The target was bacterial ribosome-binding factor A.

Target sequence: MKSFRAEKLKKMTKEELSIILREKIQDPRIREKYITITDVEFSNDLKQADVYVYVHNKEEKDAVFNGLKSATKFFQEEIGKKLKLRYTPILHFKEDKTLDKGMKVIEILNKIKDEKNN

Starting binder sequence: SIFREEVEKVLKLIEKQIRKAKKKGYDELEASARILYYAVEIIAKNPDDTQLEFLKELRKKLEEAIEYV

Co-folded model of the target and the binder:
């Protein structure tokens, strides 16, 4: 059962990870790439968190996730400091496959539009 | 707020597309649009600046791709 504190922690963590991603990461596989953090899910004991990530340019997806894996400790250190957490959670970066499936709407609509213009 | 306004615009466009796709029998388009609606609702729960820009771009892409006539 999720508490008000757990939902607040989720929100703050998502916001801070997004800031780190945009402003503090130097890794060229991540730096200046179009990446969205879509959700953060904590374990019940708050010691681990799944971080769902959508990479807008599909060709960059593998490089971005390799960069995220390499930078995981940096993300963990930054959120631990900013949020003053007793236990810095272990982060697991995962693809947001739900958003990926939903974004196919754009591909389908563009095909229909292109067929009508031809 | 600006974020909430963009979420509402995006969701309305997706909902309109769900209705049109259902009416025309475009099953794959309808299914994808329902998934996108759900995914946008998840994003909207915890807004930040990177999500606002994504939502604005999604709205523009939906507007450009949807036939309104």
């Amino acid at each position: 059962m999720k508490s008000f504190r757990a939902e607040k922690l989720k929100k703050m963590t998502k916001e801070e990870l997004s800031i780190i991603l945009r402003e503090k990461i130097q890794d060229p596989r991540i730096r200046e790439k179009y990446i969205t953090i879509t959700d953060v899910e904590f374990s019940n004991d708050l010691k681990q968190a799944d971080v769902y990530v959508y990479v807008h340019n599909k060709e960059e997806k593998d490089a971005v996730f390799n960069g995220l894996k390499s930078a995981t400790k940096f993300f963990q250190e930054e959120i631990g400091k900013k949020l003053k957490l007793r236990y810095t959670p272990i982060l697991h970066f995962k693809e947001d496959k739900t958003l990926d499936k939903g974004m196919k709407v754009i591909e389908i609509l563009n095909k229909i539009k292109d067929e009508k213009n031809n | 707020s600006i974020f909430r306004e963009e979420v509402e615009k995006v969701l309305k466009l997706i909902e309109k597309q769900i209705r049109k796709a259902k009416k025309k029998g475009y099953d794959e388009l309808e299914a994808s649009a329902r998934i996108l609606y759900y995914a946008v609702e998840i994003i909207a729960k915890n807004p930040d600046d990177t999500q606002l820009e994504f939502l604005k771009e999604l709205r523009k892409k939906l507007e450009e791709a949807i036939e309104y006539v």

All structures and binding effects described here came from computation, not from measurement.

The first step combined the binder swaps E28R, D49A, E53H and F54L, and the predicted call was much worse than the starting design. No reliable complex emerged. On the binder's second helix, E28 had rested against target I108; on the third, F54 had met target H56 and L99, while D49 and E53 were peripheral. Losing the aromatic ring may have mattered, but the swaps could not be separated.

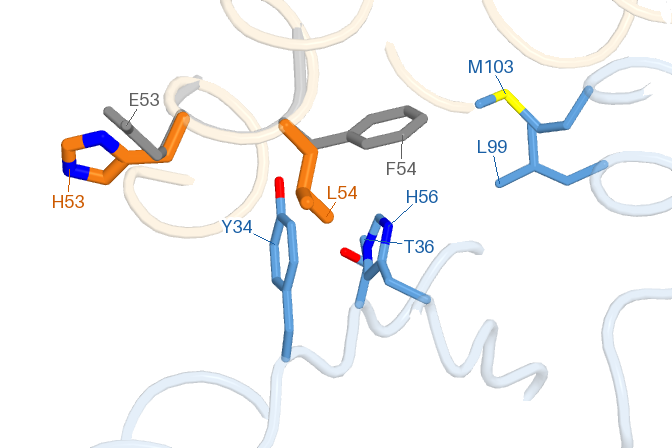
F54L and E53H near target Y34, H56 and L99, with old side chains gray, new ones orange and target residues blue. Each close-up shows one of several predicted models, with close polar atoms joined by dashes; the text follows the consensus of the predictions, so the two can differ.

With A65N, the predicted interaction gained strength over the starting design. Asparagine kept alanine's contact with target L109 from the third helix, and binder Y68 gained a backbone hydrogen bond to target K116. The benefit may therefore have been indirect, through the seating of the helix end. This variant became the current lead.

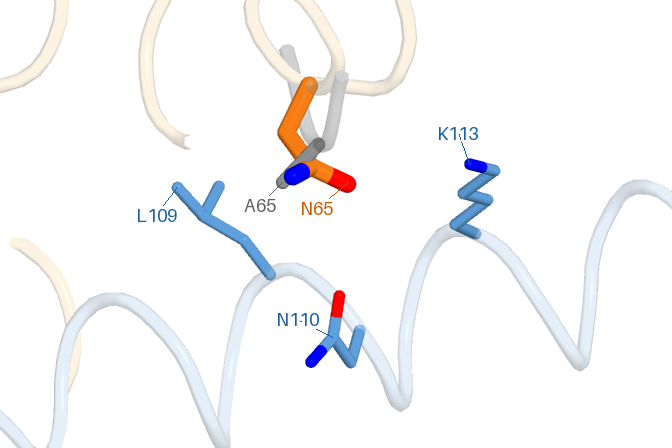
A65N beside target L109, N110 and K113.

The variant carrying E5R, Q17L, I42M and Q51D was a worse predicted binder than the current lead. In the first helix, position 5 stayed off the interface and L17 kept the contact with target L109. M42 lost isoleucine's contact with target D39. D51 traded a hydrogen bond to the backbone of target I37 for a salt bridge with target K14, while binder I43 lost its backbone bond to that lysine. The new charge pair apparently did not cover the losses.

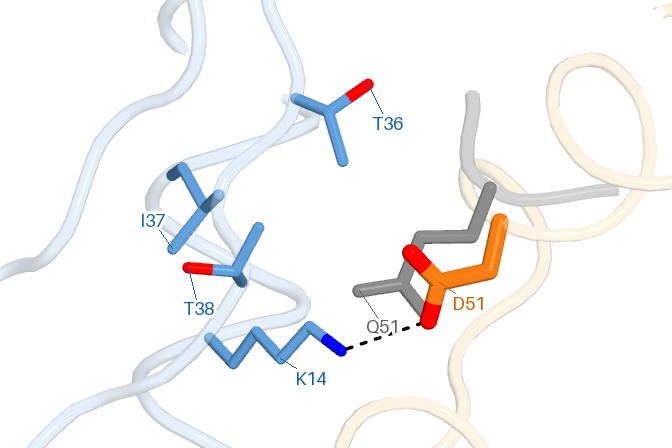
Q51D near target K14, T36, I37 and T38.

In predicted binding, A39V, Q51N, L58I and Y68R together were a large setback, leaving no dependable pose. Binder A39 had sat against target T98 and L99, and L58 against target M103 and I106, where branching close to the backbone might fit poorly. Shortening Q51 also put its bond to target I37 at risk, and R68 brought positive charge toward target K113 and K116.

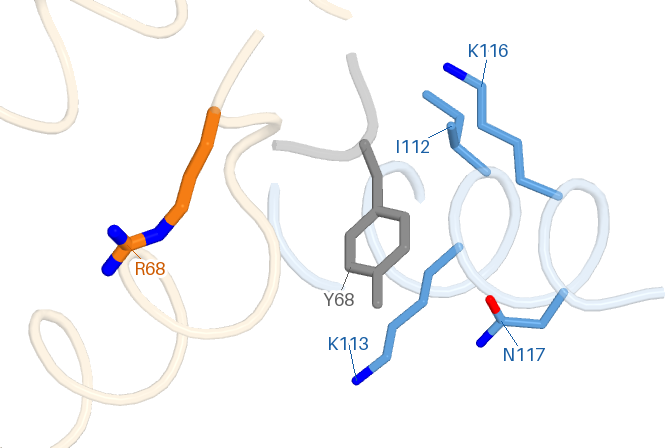
Y68R near target I112, K113, K116 and N117.

For A33K, I35Q, L36H and Y68K, the computed call was much worse, with no convincing placement. Binder A33 had only grazed the target, but I35 and L36 had covered target G102 and its neighbors. Glycine leaves a helix surface exposed for close nonpolar packing, which polar replacements would plausibly serve less well. Position 68 again carried positive charge toward target lysines.

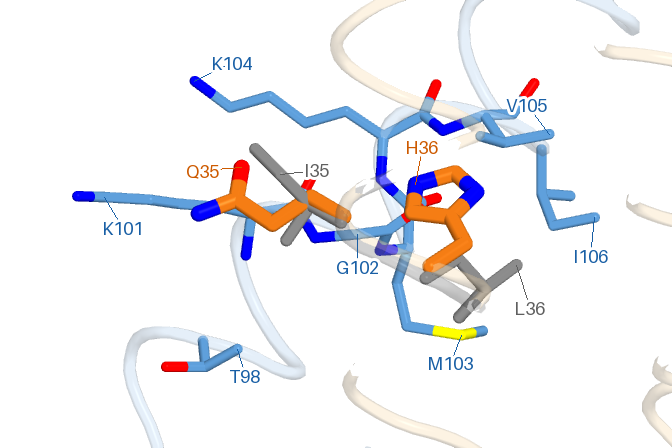
L36H and I35Q near target K101, G102 and V105.

The modelled interaction weakened sharply with D49E, L58F, K61F and Y68F, and the binder's position became uncertain. D49 had made no lasting contact, and Y68 had lain against target K113. Binder L58 and K61 had both touched target I106, so rigid rings at both positions may have crowded that surface.

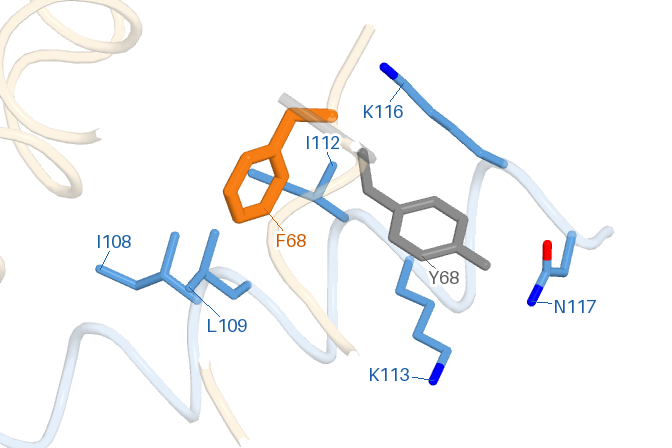
Y68F near target I112, K113 and K116.

Q17R alone gave a far poorer predicted binder than the current lead, without a trustworthy pose. Glutamine had lain against target L109. A longer, charged side chain probably suited this nonpolar spot on a lysine-rich helix badly.

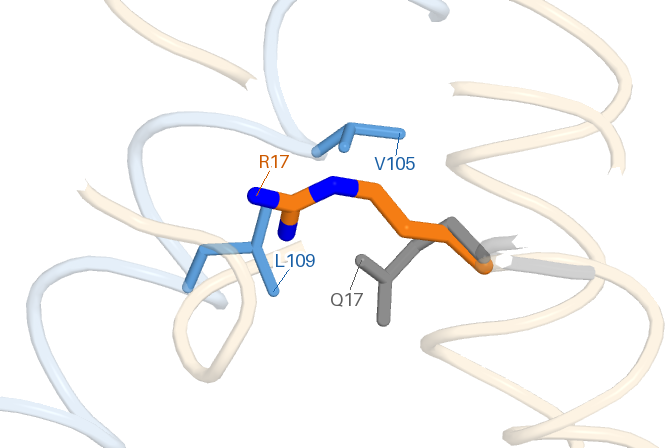
Q17R near target V105 and L109.

N46Y alone was a major loss in predicted binding, and no credible complex formed. In the loop between the binder's second and third helices, asparagine had touched target K11 and K14 and made a backbone hydrogen bond to K14. The bulkier ring may not have fitted the loop as it then sat.

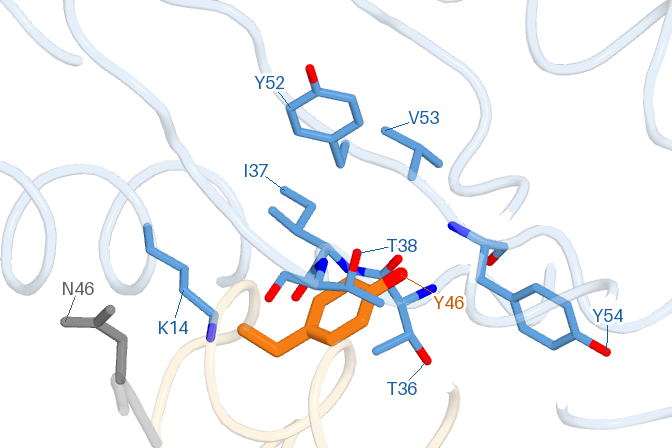
N46Y near target K14, T36, I37 and T38.

For E15K, A39N and D49L, the predicted call was better. Binder K15 stayed clear of the target, and N39 retained contact with target L99 but not T98. L49, replacing an unengaged aspartate, packed against target S18 and I19 and formed a backbone hydrogen bond to S18. Nearby, binder D48 gained a salt bridge with target K14 and binder T50 reached target T36, although some second-helix contacts lapsed. Closer engagement around the start of the third helix was a plausible cause. All three swaps entered the current lead.

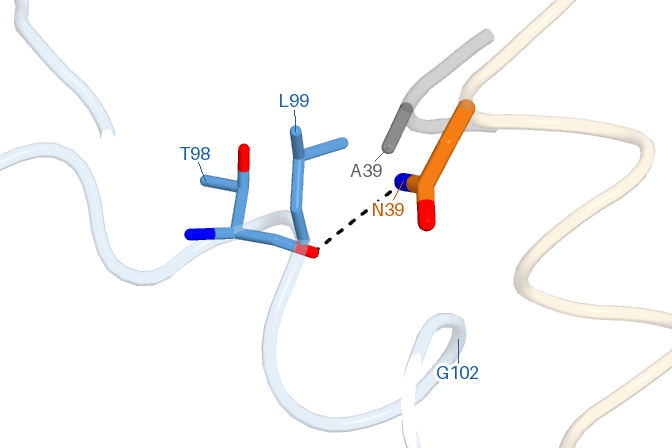
A39N beside target T98, L99 and G102.

The interaction was predicted to lose much of its strength with Q17L, Q51E and E57F. L17 still met target L109. Binder Q51 had hydrogen bonded to target K14 and the I37 backbone, whereas E51 only brushed target T36; unlike glutamine, a charged glutamate side chain cannot donate a hydrogen bond. F57 gave up the contact with target Y34, and binder N46 and D48 lost contacts with target K14. Disruption of this polar network probably contributed.

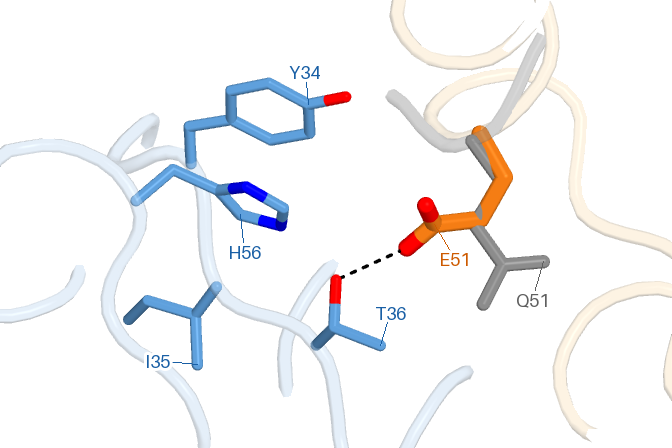
Q51E near target Y34, I35, T36 and H56.

The variant with Q17L, I35F, N46Y and Q51S was a better predicted binder than the current lead and replaced it. L17 kept target L109, F35 lay against target K101, and the small S51 preserved glutamine's hydrogen bonds to target K14 and I37. Y46 kept the backbone bond to target K14, extended along target K10 and K11, and hydrogen bonded to target E7. Aromatic rings pack well on the hydrocarbon stems of lysines. Since N46Y alone had been costly earlier, its fit probably depended on context, perhaps on room left by S51 or on the swaps adopted in between.

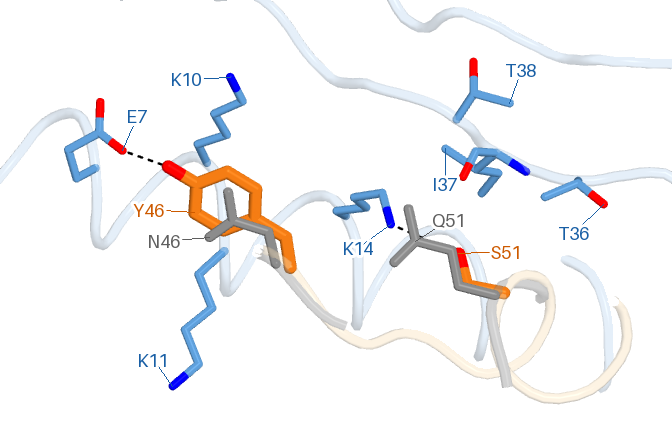
N46Y and Q51S near target E7, K10, K11, K14 and I37.

In predicted binding, N65H was neither a gain nor a loss, and N65 stayed. Histidine kept the contact with target L109, reached target K113 and hydrogen bonded to target N110. The contacts did not explain why this brought no benefit.

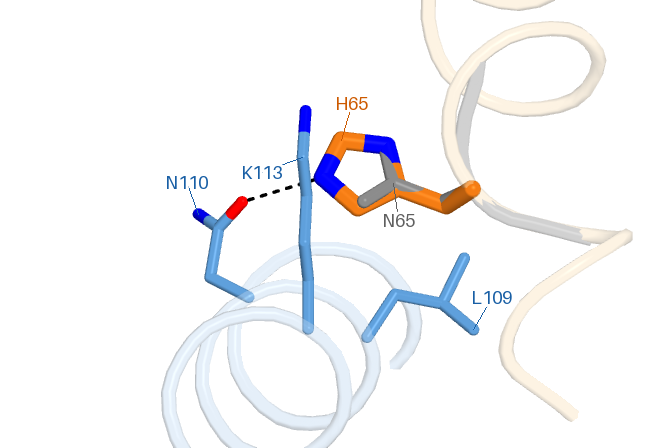
N65H beside target L109, N110 and K113.

For Y68F, the computed call was no real difference, so tyrosine was retained. Phenylalanine still packed on target K113 and K116. The backbone bond to K116 disappeared, while binder I43 gained one to target K14. The tyrosine hydroxyl thus seemed dispensable.

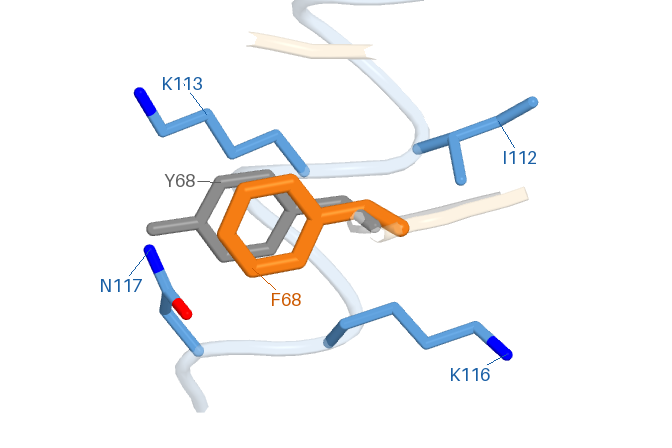
Y68F beside target I112, K113, K116 and N117.

With L36F, Y46N and E53D, the predicted interaction weakened greatly and no pose was dependable. Binder L36 had fitted against target G102 and V105, where a ring might be too large. Y46N removed the ring that had lain along the target's lysines, and shortening E53 may have broken its salt bridge with target R22.

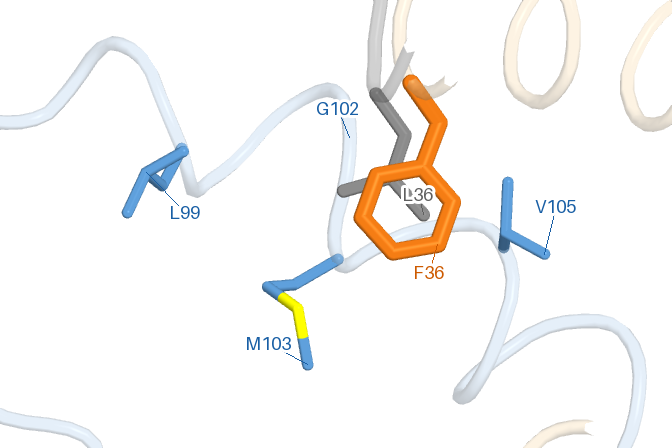
L36F near target L99, G102, M103 and V105.

L17F, F35L, D48Q and S51T yielded a much worse predicted binder, which could not be placed reliably. The first two swaps changed the shapes facing target L109 and K101. D48Q removed the charge paired with target K14, and S51T added a methyl group beside the hydrogen bonds to target K14 and I37. Any of these could have contributed.

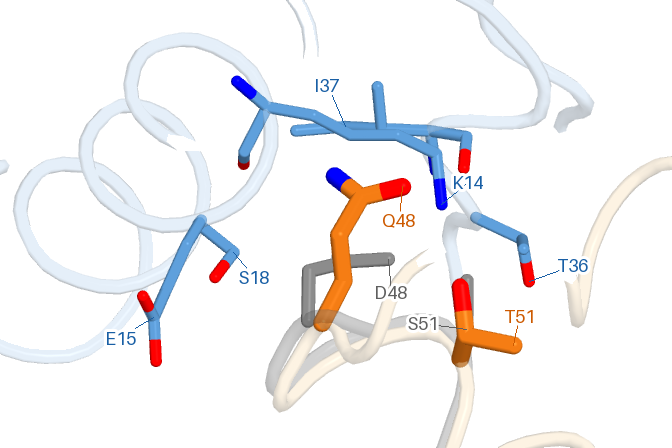
D48Q and S51T near target K14, S18, T36 and I37.

D48P, F54Y, L58Q and V69I together were a large step backward in predicted binding, with no settled complex. Proline removed the acid facing target K14 and restricted the loop. The swaps at 54 and 58 put polar groups toward target L99, M103 and I106, while the terminal V69 had scarcely touched the target.

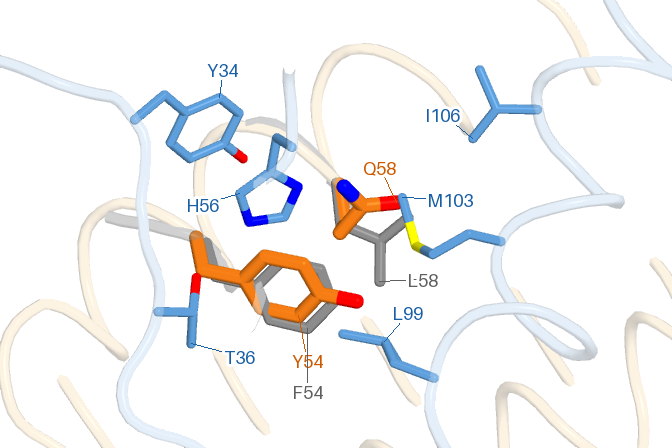
F54Y and L58Q near target H56, L99, M103 and I106.

For N39S, Y46Q, T50H and K61F, the predicted call was much worse, and the binder shifted. S39 hydrogen bonded to the backbone of target L99 instead of T98, and F61 spread from target I106 to L109 and N110. However, Q46 lost tyrosine's contacts with target E7, K10 and K11. H50 left target S18, T36 and I37 for Y34, and binder D48 lost its salt bridge with target K14. The new contacts apparently could not replace the anchoring around the loop.

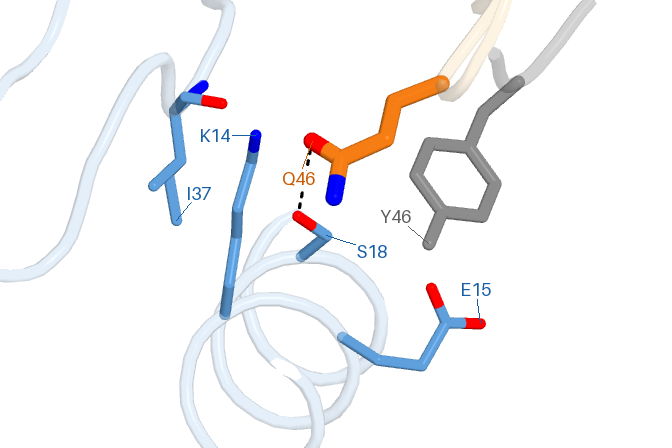
Y46Q near target K14, E15, S18 and I37.

With F54Y alone, the modelled interaction lost much of its strength, and no reliable pose remained. Phenylalanine had nestled among target T36, H56, L99 and M103. The added hydroxyl probably lacked room or a bonding partner there, and could by itself have accounted for the earlier loss involving F54Y.

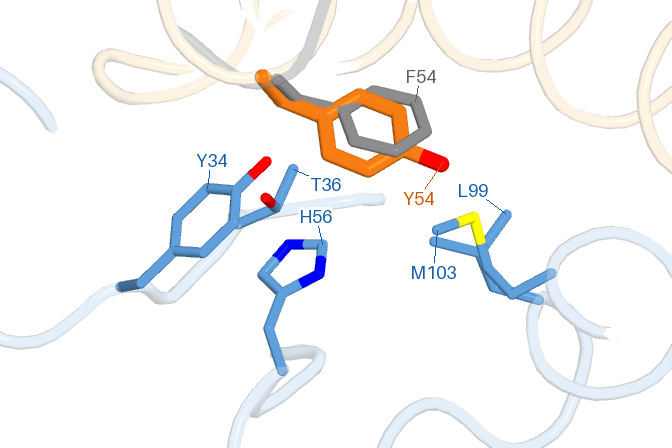
F54Y near target Y34, T36, H56, L99 and M103.

The best design overall carried E15K, Q17L, I35F, A39N, N46Y, D49L, Q51S and A65N. It had a confidently modelled interface and was predicted to bind far better than the starting design.

Final binder sequence: SIFREEVEKVLKLIKKLIRKAKKKGYDELEASARFLYYNVEIIAKYPDLTSLEFLKELRKKLEENIEYV

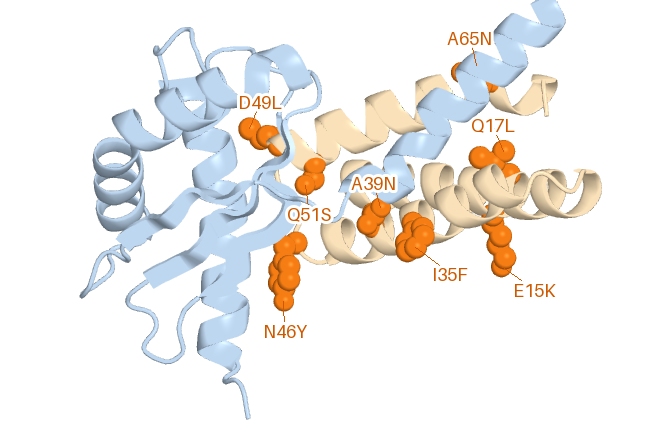
The final complex, with the target pale blue, the binder pale orange and side chains differing from the start as orange spheres.

Along the target's L99 to I112 stretch, the predictions favored mostly nonpolar packing from binder L17, L29, L36 and L58, with phenylalanine at 54 facing target L99 and M103. Binder position 65 did well with asparagine or histidine, and 68 with either tyrosine or phenylalanine against target K113 and K116. Around target K14, the favored combination was tyrosine at 46, an acid at 48, leucine at 49 and small hydroxyl side chains at 50 and 51 bonding to the target's I37 backbone, with binder E53 pairing with target R22. Most of these preferences came from combined swaps and remained tentative. The clearest things to avoid were arginine at 17, tyrosine at 54, and tyrosine at 46 without the accompanying changes. Less certainly, the predictions disfavored acids at 51, positive charge at 68, and polar or bulkier replacements at 36 and 58.